Q: The target is a carrier domain-containing protein from Lactobacillales: MNIEKLLSGLVEEKVINDIIGNIEQFEYVPIKNLGVDSLALMELVLRIEEQAGIEIDFDEFEVDSVSTLNKISHFFNQSEELK

The starting antibody Fv, numbered sequentially along each chain (heavy, HC; light, LC), is: VH: QVQLQQSGADLVRPGASVKLSCTASGFDITDTPMHWVKQRPEQGLEWIGRIIPENGSTKYAPKFQDKATLTADTSSNTAYLQLSSLTSEDTAVYYCGRDSFFDSWGQGTTLTVSS VL: DIVMTQSQKLMSTSVGDRVSITCKASQIIGTGLAWYQQKPGQSPKPLIYLIDMRFTGVPDRFTGSGSGTDFTLTINNVQSDDLADYFCLQIREFPFTFGAGTKLELK

Co-folded model of the target and the binder:
Amino acid sequence: MNIEKLLSGLVEEKVINDIIGNIEQFEYVPIKNLGVDSLALMELVLRIEEQAGIEIDFDEFEVDSVSTLNKISHFFNQSEELK
Amino acid sequence: QVQLQQSGADLVRPGASVKLSCTASGFDITDTPMHWVKQRPEQGLEWIGRIIPENGSTKYAPKFQDKATLTADTSSNTAYLQLSSLTSEDTAVYYCGRDSFFDSWGQGTTLTVSS
Amino acid sequence: DIVMTQSQKLMSTSVGDRVSITCKASQIIGTGLAWYQQKPGQSPKPLIYLIDMRFTGVPDRFTGSGSGTDFTLTINNVQSDDLADYFCLQIREFPFTFGAGTKLELK
Repeated sequence: MNIEKLLSGLVEEKVINDIIGNIEQFEYVPIKNLGVDSLALMELVLRIEEQAGIEIDFDEFEVDSVSTLNKISHFFNQSEELK
Repeated sequence: QVQLQQSGADLVRPGASVKLSCTASGFDITDTPMHWVKQRPEQGLEWIGRIIPENGSTKYAPKFQDKATLTADTSSNTAYLQLSSLTSEDTAVYYCGRDSFFDSWGQGTTLTVSS
Repeated sequence: DIVMTQSQKLMSTSVGDRVSITCKASQIIGTGLAWYQQKPGQSPKPLIYLIDMRFTGVPDRFTGSGSGTDFTLTINNVQSDDLADYFCLQIREFPFTFGAGTKLELK
């Protein structure tokens, strides 16, 4: 998971740099408290699909499944479990 | 609406233990860290520690490592702070808070340890 | 541990004034800084996170600024409802640490 590519332009660069250097402190912080609003959330979902190589079913999609970086990381682990 | 409802004021004897509760409504505590803070007039606000209720992981300030135990019951949506071997230094108001930025605070629980 | 210092314990002001409350960290803390308001007998209320972001419902006369080790909460056009204690919090590293607070009172 490349945090810089996921968050660039959606979150201030100084915040992104702190996250990368301090992931334990930030991985459970709600992304709304990192500066991601509703519009940025839609772009973030598209970036997750592209970077993880998956399709997220928007009709069954729950905002809570991407509400933190910890939850977002789970999408990247799923691709390793499929053959 | 997000709310954190804490247990009521408690008066306890030195040497006892107490378990303070913080019940969440409007969100699931498995989605966020839960934090605890001690407040005394002369020492201000002191961070006790936090729990990740989803997996039970805890962090404590060194000062509270041997004093405090954080637990959570996800089925009742409740976080707990247990304080052991109580002394007069434990007389304080205790707050719970949601996530690292404390975007929601409980109303506080006053603990009095009588000498 | 990172020490958060609020050098002004008490500040006197008048309604309509502009007030600046400072917080200094003992080391560089990046963006993990927040501000809270507390009135007697009440729990703290969130004001600012990530140095300069207002929590939902916080009036825009509250602004945060600063970087590195030096941070400021500014209250423009002070109202009587703003008379309270104000304190900062760092979340850069464990243990999280609070400033001792600055009481704002009406002169």

A: None of these binders has been made or tested, and all structures and binding effects are predictions.

Q: What consequence does HC D103E have for binding?

A: Essentially none is predicted. D103, in CDR-H3, only grazes target N33, while the longer glutamate forms a salt bridge with target K32. An exposed ion pair may gain little over contact with water. The starting design remains the incumbent.

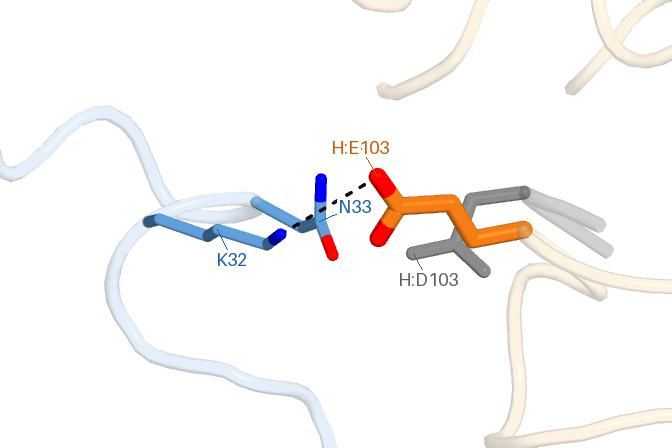
HC D103E beside target K32 and N33, with the old side chain gray, the new one orange and target residues blue. Only one of the repeated predictions is pictured each time, with dashes for its possible hydrogen bonds; the discussion ignores those that don't recur across predictions.

Q: Can HC I52T, HC S100D and LC Y49F together be regarded as beneficial?

A: No, they are predicted to be detrimental. In the incumbent, I52 rests against target Y28, S100 brushes target Q25 and V29, and framework Y49 lies against target N33. The variant has no reliable pose, so the cause is unclear.

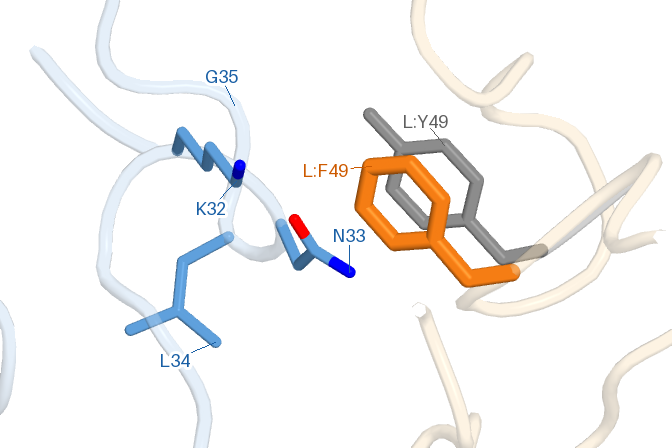
LC Y49F with target K32, N33, L34 and G35.

Q: Does LC T31H do anything to binding?

A: Yes, it greatly weakens predicted binding. T31, in CDR-L1, nestles against target K14, V15 and D18 and hydrogen-bonds to D18. Histidine yields no dependable pose; its ring probably cannot fit where the small threonine does.

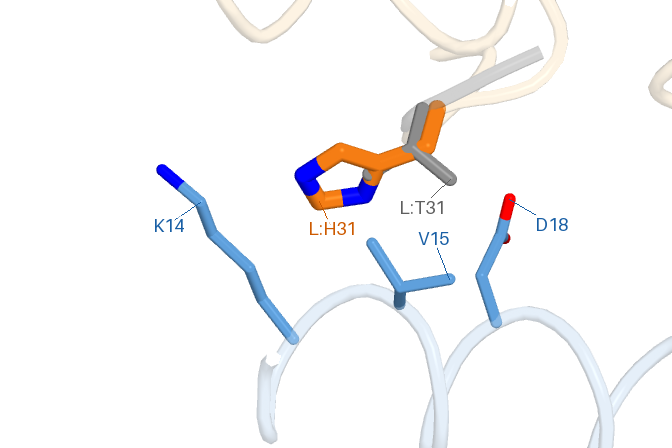
LC T31H with target K14, V15 and D18.

Q: Is binding lost with LC Y49F, L50R and F94L?

A: Yes, predicted binding declines sharply. Besides Y49 on target N33, the incumbent has L50 against target V15 and L34, and F94 against target Q25. The variant cannot be placed with confidence. Arginine seems ill suited to that hydrophobic patch, but no edit is isolated.

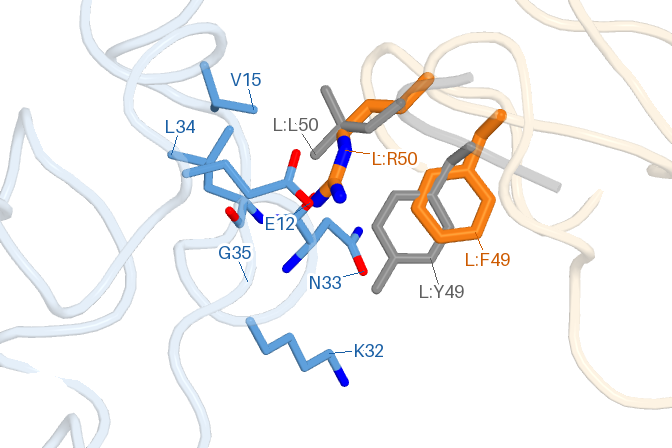
LC L50R and Y49F near target V15, N33 and L34.

Q: True or false: compared with the incumbent, LC I29P changes binding very little.

A: True, as modelled. I29 scarcely reaches target D18, and proline makes no lasting contact, so there seems little to lose. The incumbent stays.

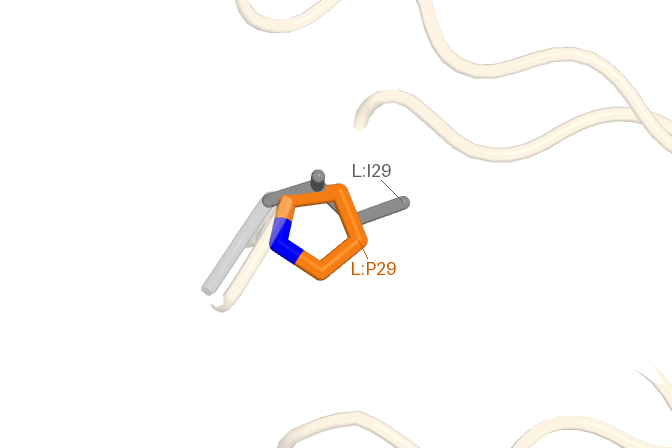
LC I29P, with no target residue near enough to draw.

Q: Claim: the LC G32R variant and the incumbent bind about equally. True or false?

A: False; the variant is predicted to bind far worse. G32 just touches target D18. Arginine might pair with that acid, yet no convincing pose emerges, suggesting too little room beside T31.

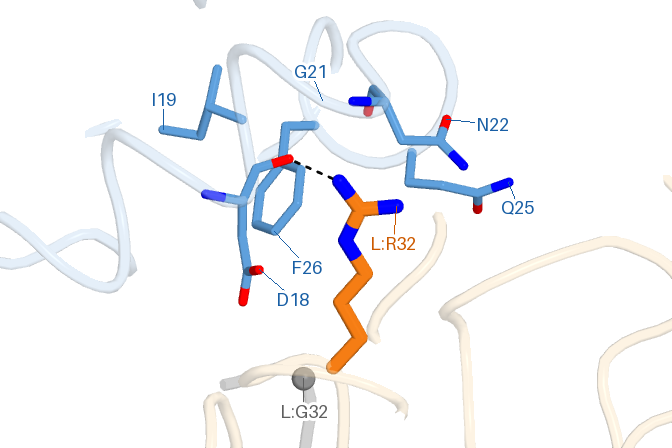
LC G32R with target D18, N22, Q25 and F26.

Q: What does HC I52N do to binding?

A: Predicted binding is about unchanged. Isoleucine and asparagine both lie against target Y28, so this CDR-H2 contact apparently need not be hydrophobic. The edit is not kept.

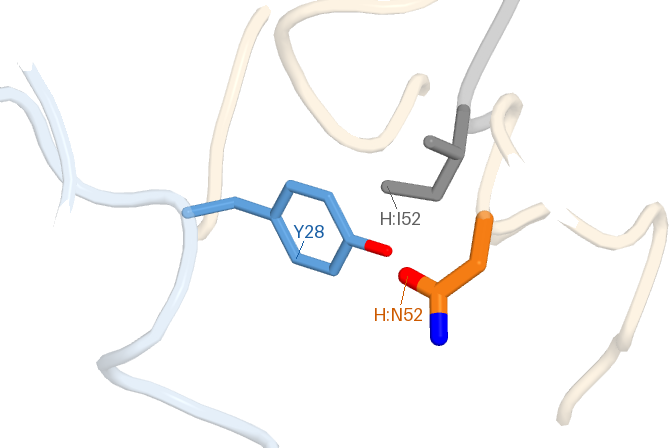
HC I52N with target Y28.

Q: Are LC M53F, R92Q and F94Y beneficial as a set?

A: No, they are predicted to be inconsequential. M53 skims target G35, whereas F53 packs against target E12 and G35. Position 92 trades a salt bridge with target D18 for hydrogen bonds to D18 and N22. Y94 keeps the contact with target Q25, while LC T31 loses its packing on D18. Gains and losses may cancel, and the incumbent stands.

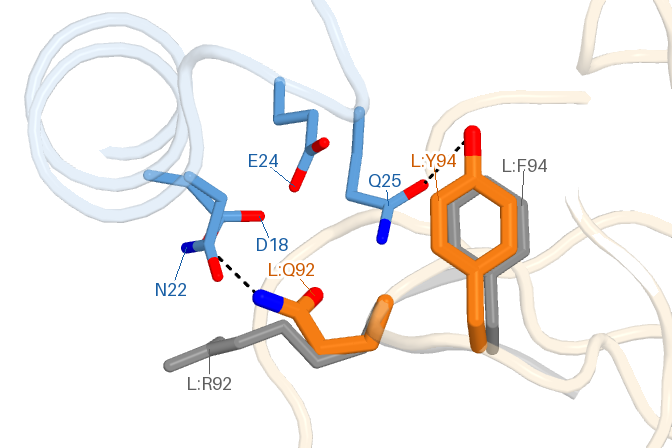
LC R92Q and F94Y with target D18, N22, E24 and Q25.

Q: Do HC K59N, LC G30Y and LC T31N affect binding at all?

A: Yes, they weaken it in the prediction. They replace K59, which pairs with target E24, G30, which grazes target D18, and the closely fitted T31. The new pose is uncertain. Losing threonine again is suspect, though any of these edits could contribute.

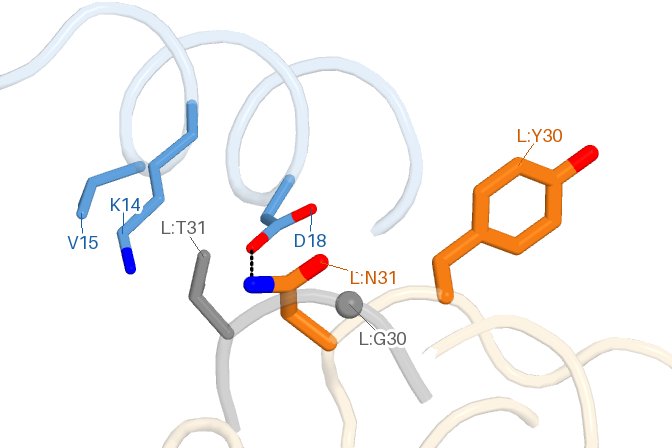
LC T31N and G30Y with target K14, V15 and D18.

Q: Is binding lost with LC I91T?

A: No, it is predicted to improve, and this variant becomes the incumbent. I91, in CDR-L3, hardly touches target Q25, and T91 only skims Q25 and N22. Neighboring LC R92 gains a backbone hydrogen bond with target N22, while LC L50 loses its packing on target L34. The benefit may be indirect, with a smaller side chain letting the loop settle.

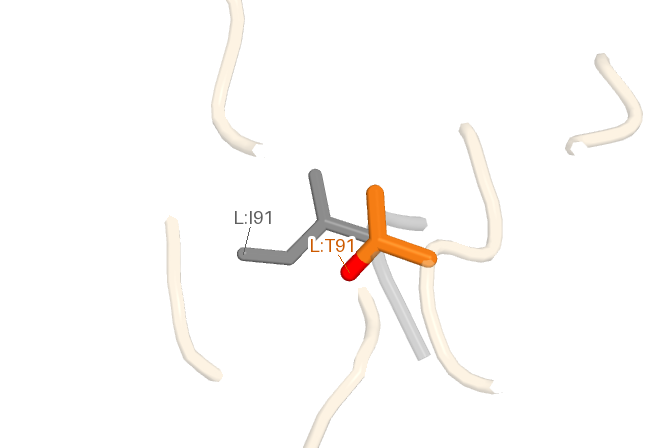
LC I91T, with no target residue close enough to show.

Q: True or false: HC S100Y makes little difference to binding.

A: False; modelled binding deteriorates. Serine brushes target Q25, and tyrosine packs against Q25 and V29. However, HC F101 loses its contact with target F26, and LC F94 with target E24. The large ring probably displaces its neighbors.

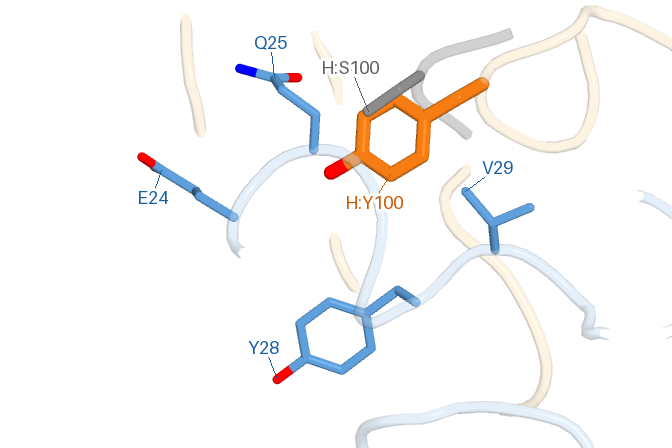
HC S100Y with target E24, Q25, Y28 and V29.

Q: Claim: the variant with LC G30M, M53F and E93Q binds about as well as the incumbent. True or false?

A: False; it is predicted to bind better and becomes the incumbent. Where glycine grazed target D18, M30 lies against N17 and D18. F53 turns glancing contacts into packing on target E12, V15 and L34. Position 93 still hardly touches target Q25. HC S100 also gains a hydrogen bond to Q25, and LC R92 engages target N22 more closely. Broader packing plausibly helps, but the credit belongs to the set.

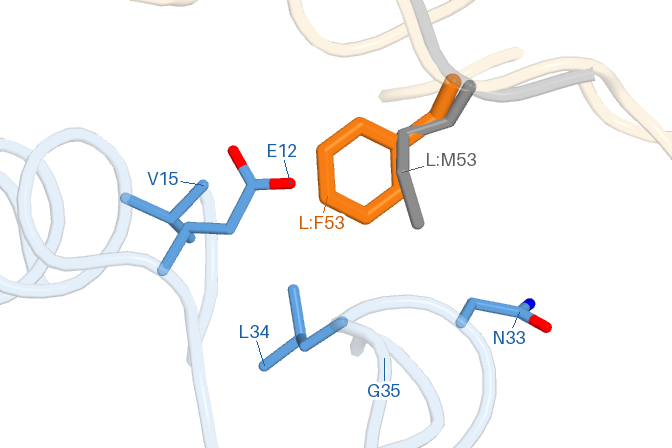
LC M53F with target E12, V15, N33, L34 and G35.

Q: What consequence do LC M30G, F53M and F94S have?

A: Predicted binding becomes much weaker. The reversions give up the packing just gained, and S94 scarcely reaches target Q25, where phenylalanine rested. HC S100 and LC R92 lose hydrogen bonds to target Q25 and N22, respectively. A salt bridge from HC K59 to target E24 apparently cannot compensate. Shrinking these side chains together seems to strip away useful surface.

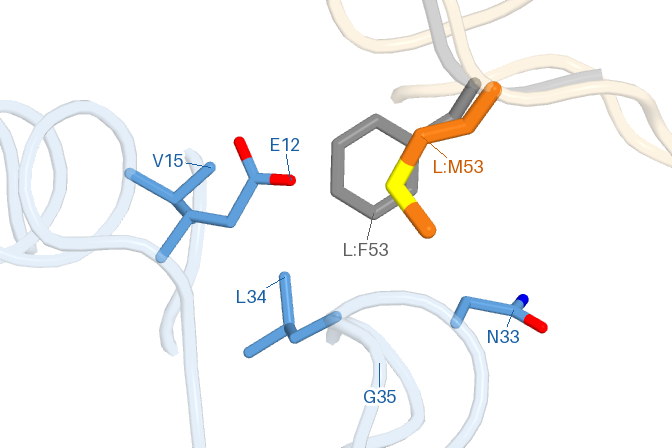
LC F53M with target E12, V15, N33, L34 and G35.

Q: Can HC F101N be regarded as beneficial?

A: No, it is predicted to be detrimental. F101 packs against target F26 and V29, whereas asparagine only grazes V29, and LC L50 loses its contact with target V15. A small polar group is probably a poor cover for this hydrophobic patch.

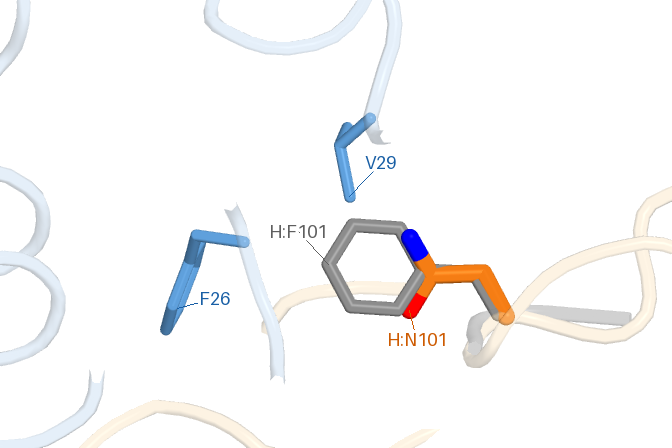
HC F101N with target F26 and V29.

Q: Does HC D103G do anything to binding?

A: Not really; it is neutral as modelled. The faint contact with target N33 disappears. LC T31 gains packing on target V15, while HC S100 loses a hydrogen bond to target Q25. With glutamate also neutral, this side chain seems to matter little. The incumbent stays.

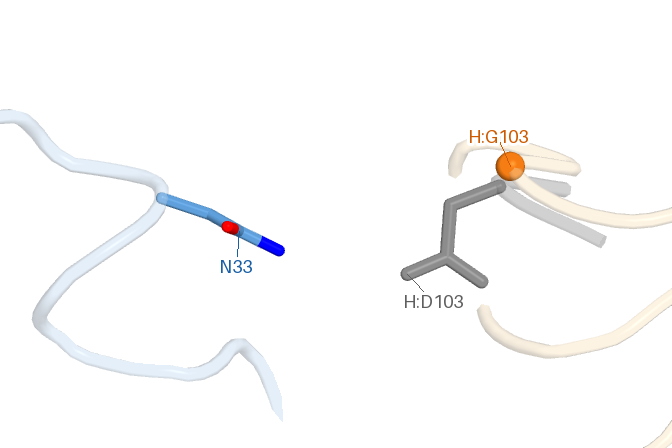
HC D103G with target N33.

Q: Is binding lost with HC S100T?

A: No, predicted binding strengthens, making this the incumbent. Threonine keeps serine's hydrogen bond to the backbone of target Q25 and exchanges other hydrogen bonding with Q25 for packing. HC D99 now rests against target V29, although LC R92 loses a hydrogen bond to target N22. The added methyl probably fills space without tyrosine's crowding.

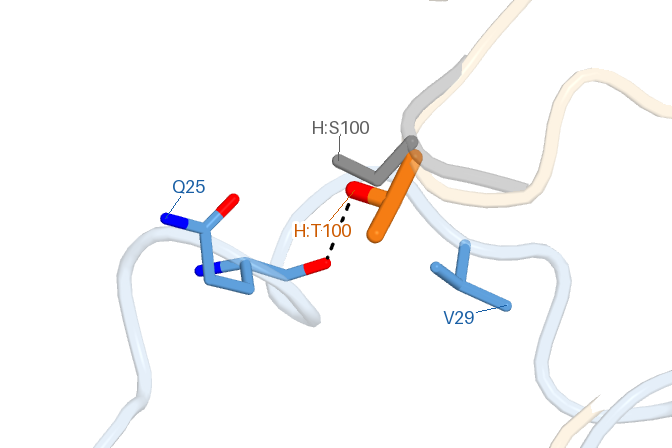
HC S100T with target Q25 and V29.

Q: Which design is best overall?

A: The one carrying HC S100T and LC G30M, M53F, I91T and E93Q. It has a confidently modelled interface and is predicted to bind far better than the start: VH: QVQLQQSGADLVRPGASVKLSCTASGFDITDTPMHWVKQRPEQGLEWIGRIIPENGSTKYAPKFQDKATLTADTSSNTAYLQLSSLTSEDTAVYYCGRDTFFDSWGQGTTLTVSS VL: DIVMTQSQKLMSTSVGDRVSITCKASQIIMTGLAWYQQKPGQSPKPLIYLIDFRFTGVPDRFTGSGSGTDFTLTINNVQSDDLADYFCLQTRQFPFTFGAGTKLELK

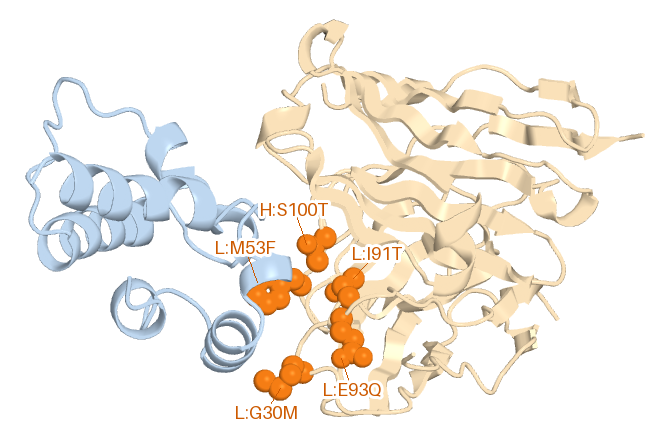
The final complex, with the target pale blue, the binder pale orange and side chains that differ from the start as orange spheres.

Q: What does this target want from a binder?

A: The predictions favor small residues where the fit looks tight: threonine at LC 31 against target K14, V15 and D18, glycine at LC 32, and threonine at HC 100 against target Q25. Threonine is also preferred to isoleucine at LC 91.

They favor an aromatic ring at HC 101 over target F26 and V29. Further packing comes from LC M30 on target N17 and D18, LC L50 and F53 around target V15, and LC F94 on target Q25, though these are only changed in groups. LC R92 supplies a salt bridge to target D18.

HC 52, HC 103 and LC 29 tolerate the single edits tried. The predictions argue against bulk at LC 31, LC 32 or HC 100, against a small polar residue at HC 101, and against assuming that an extra salt bridge will help.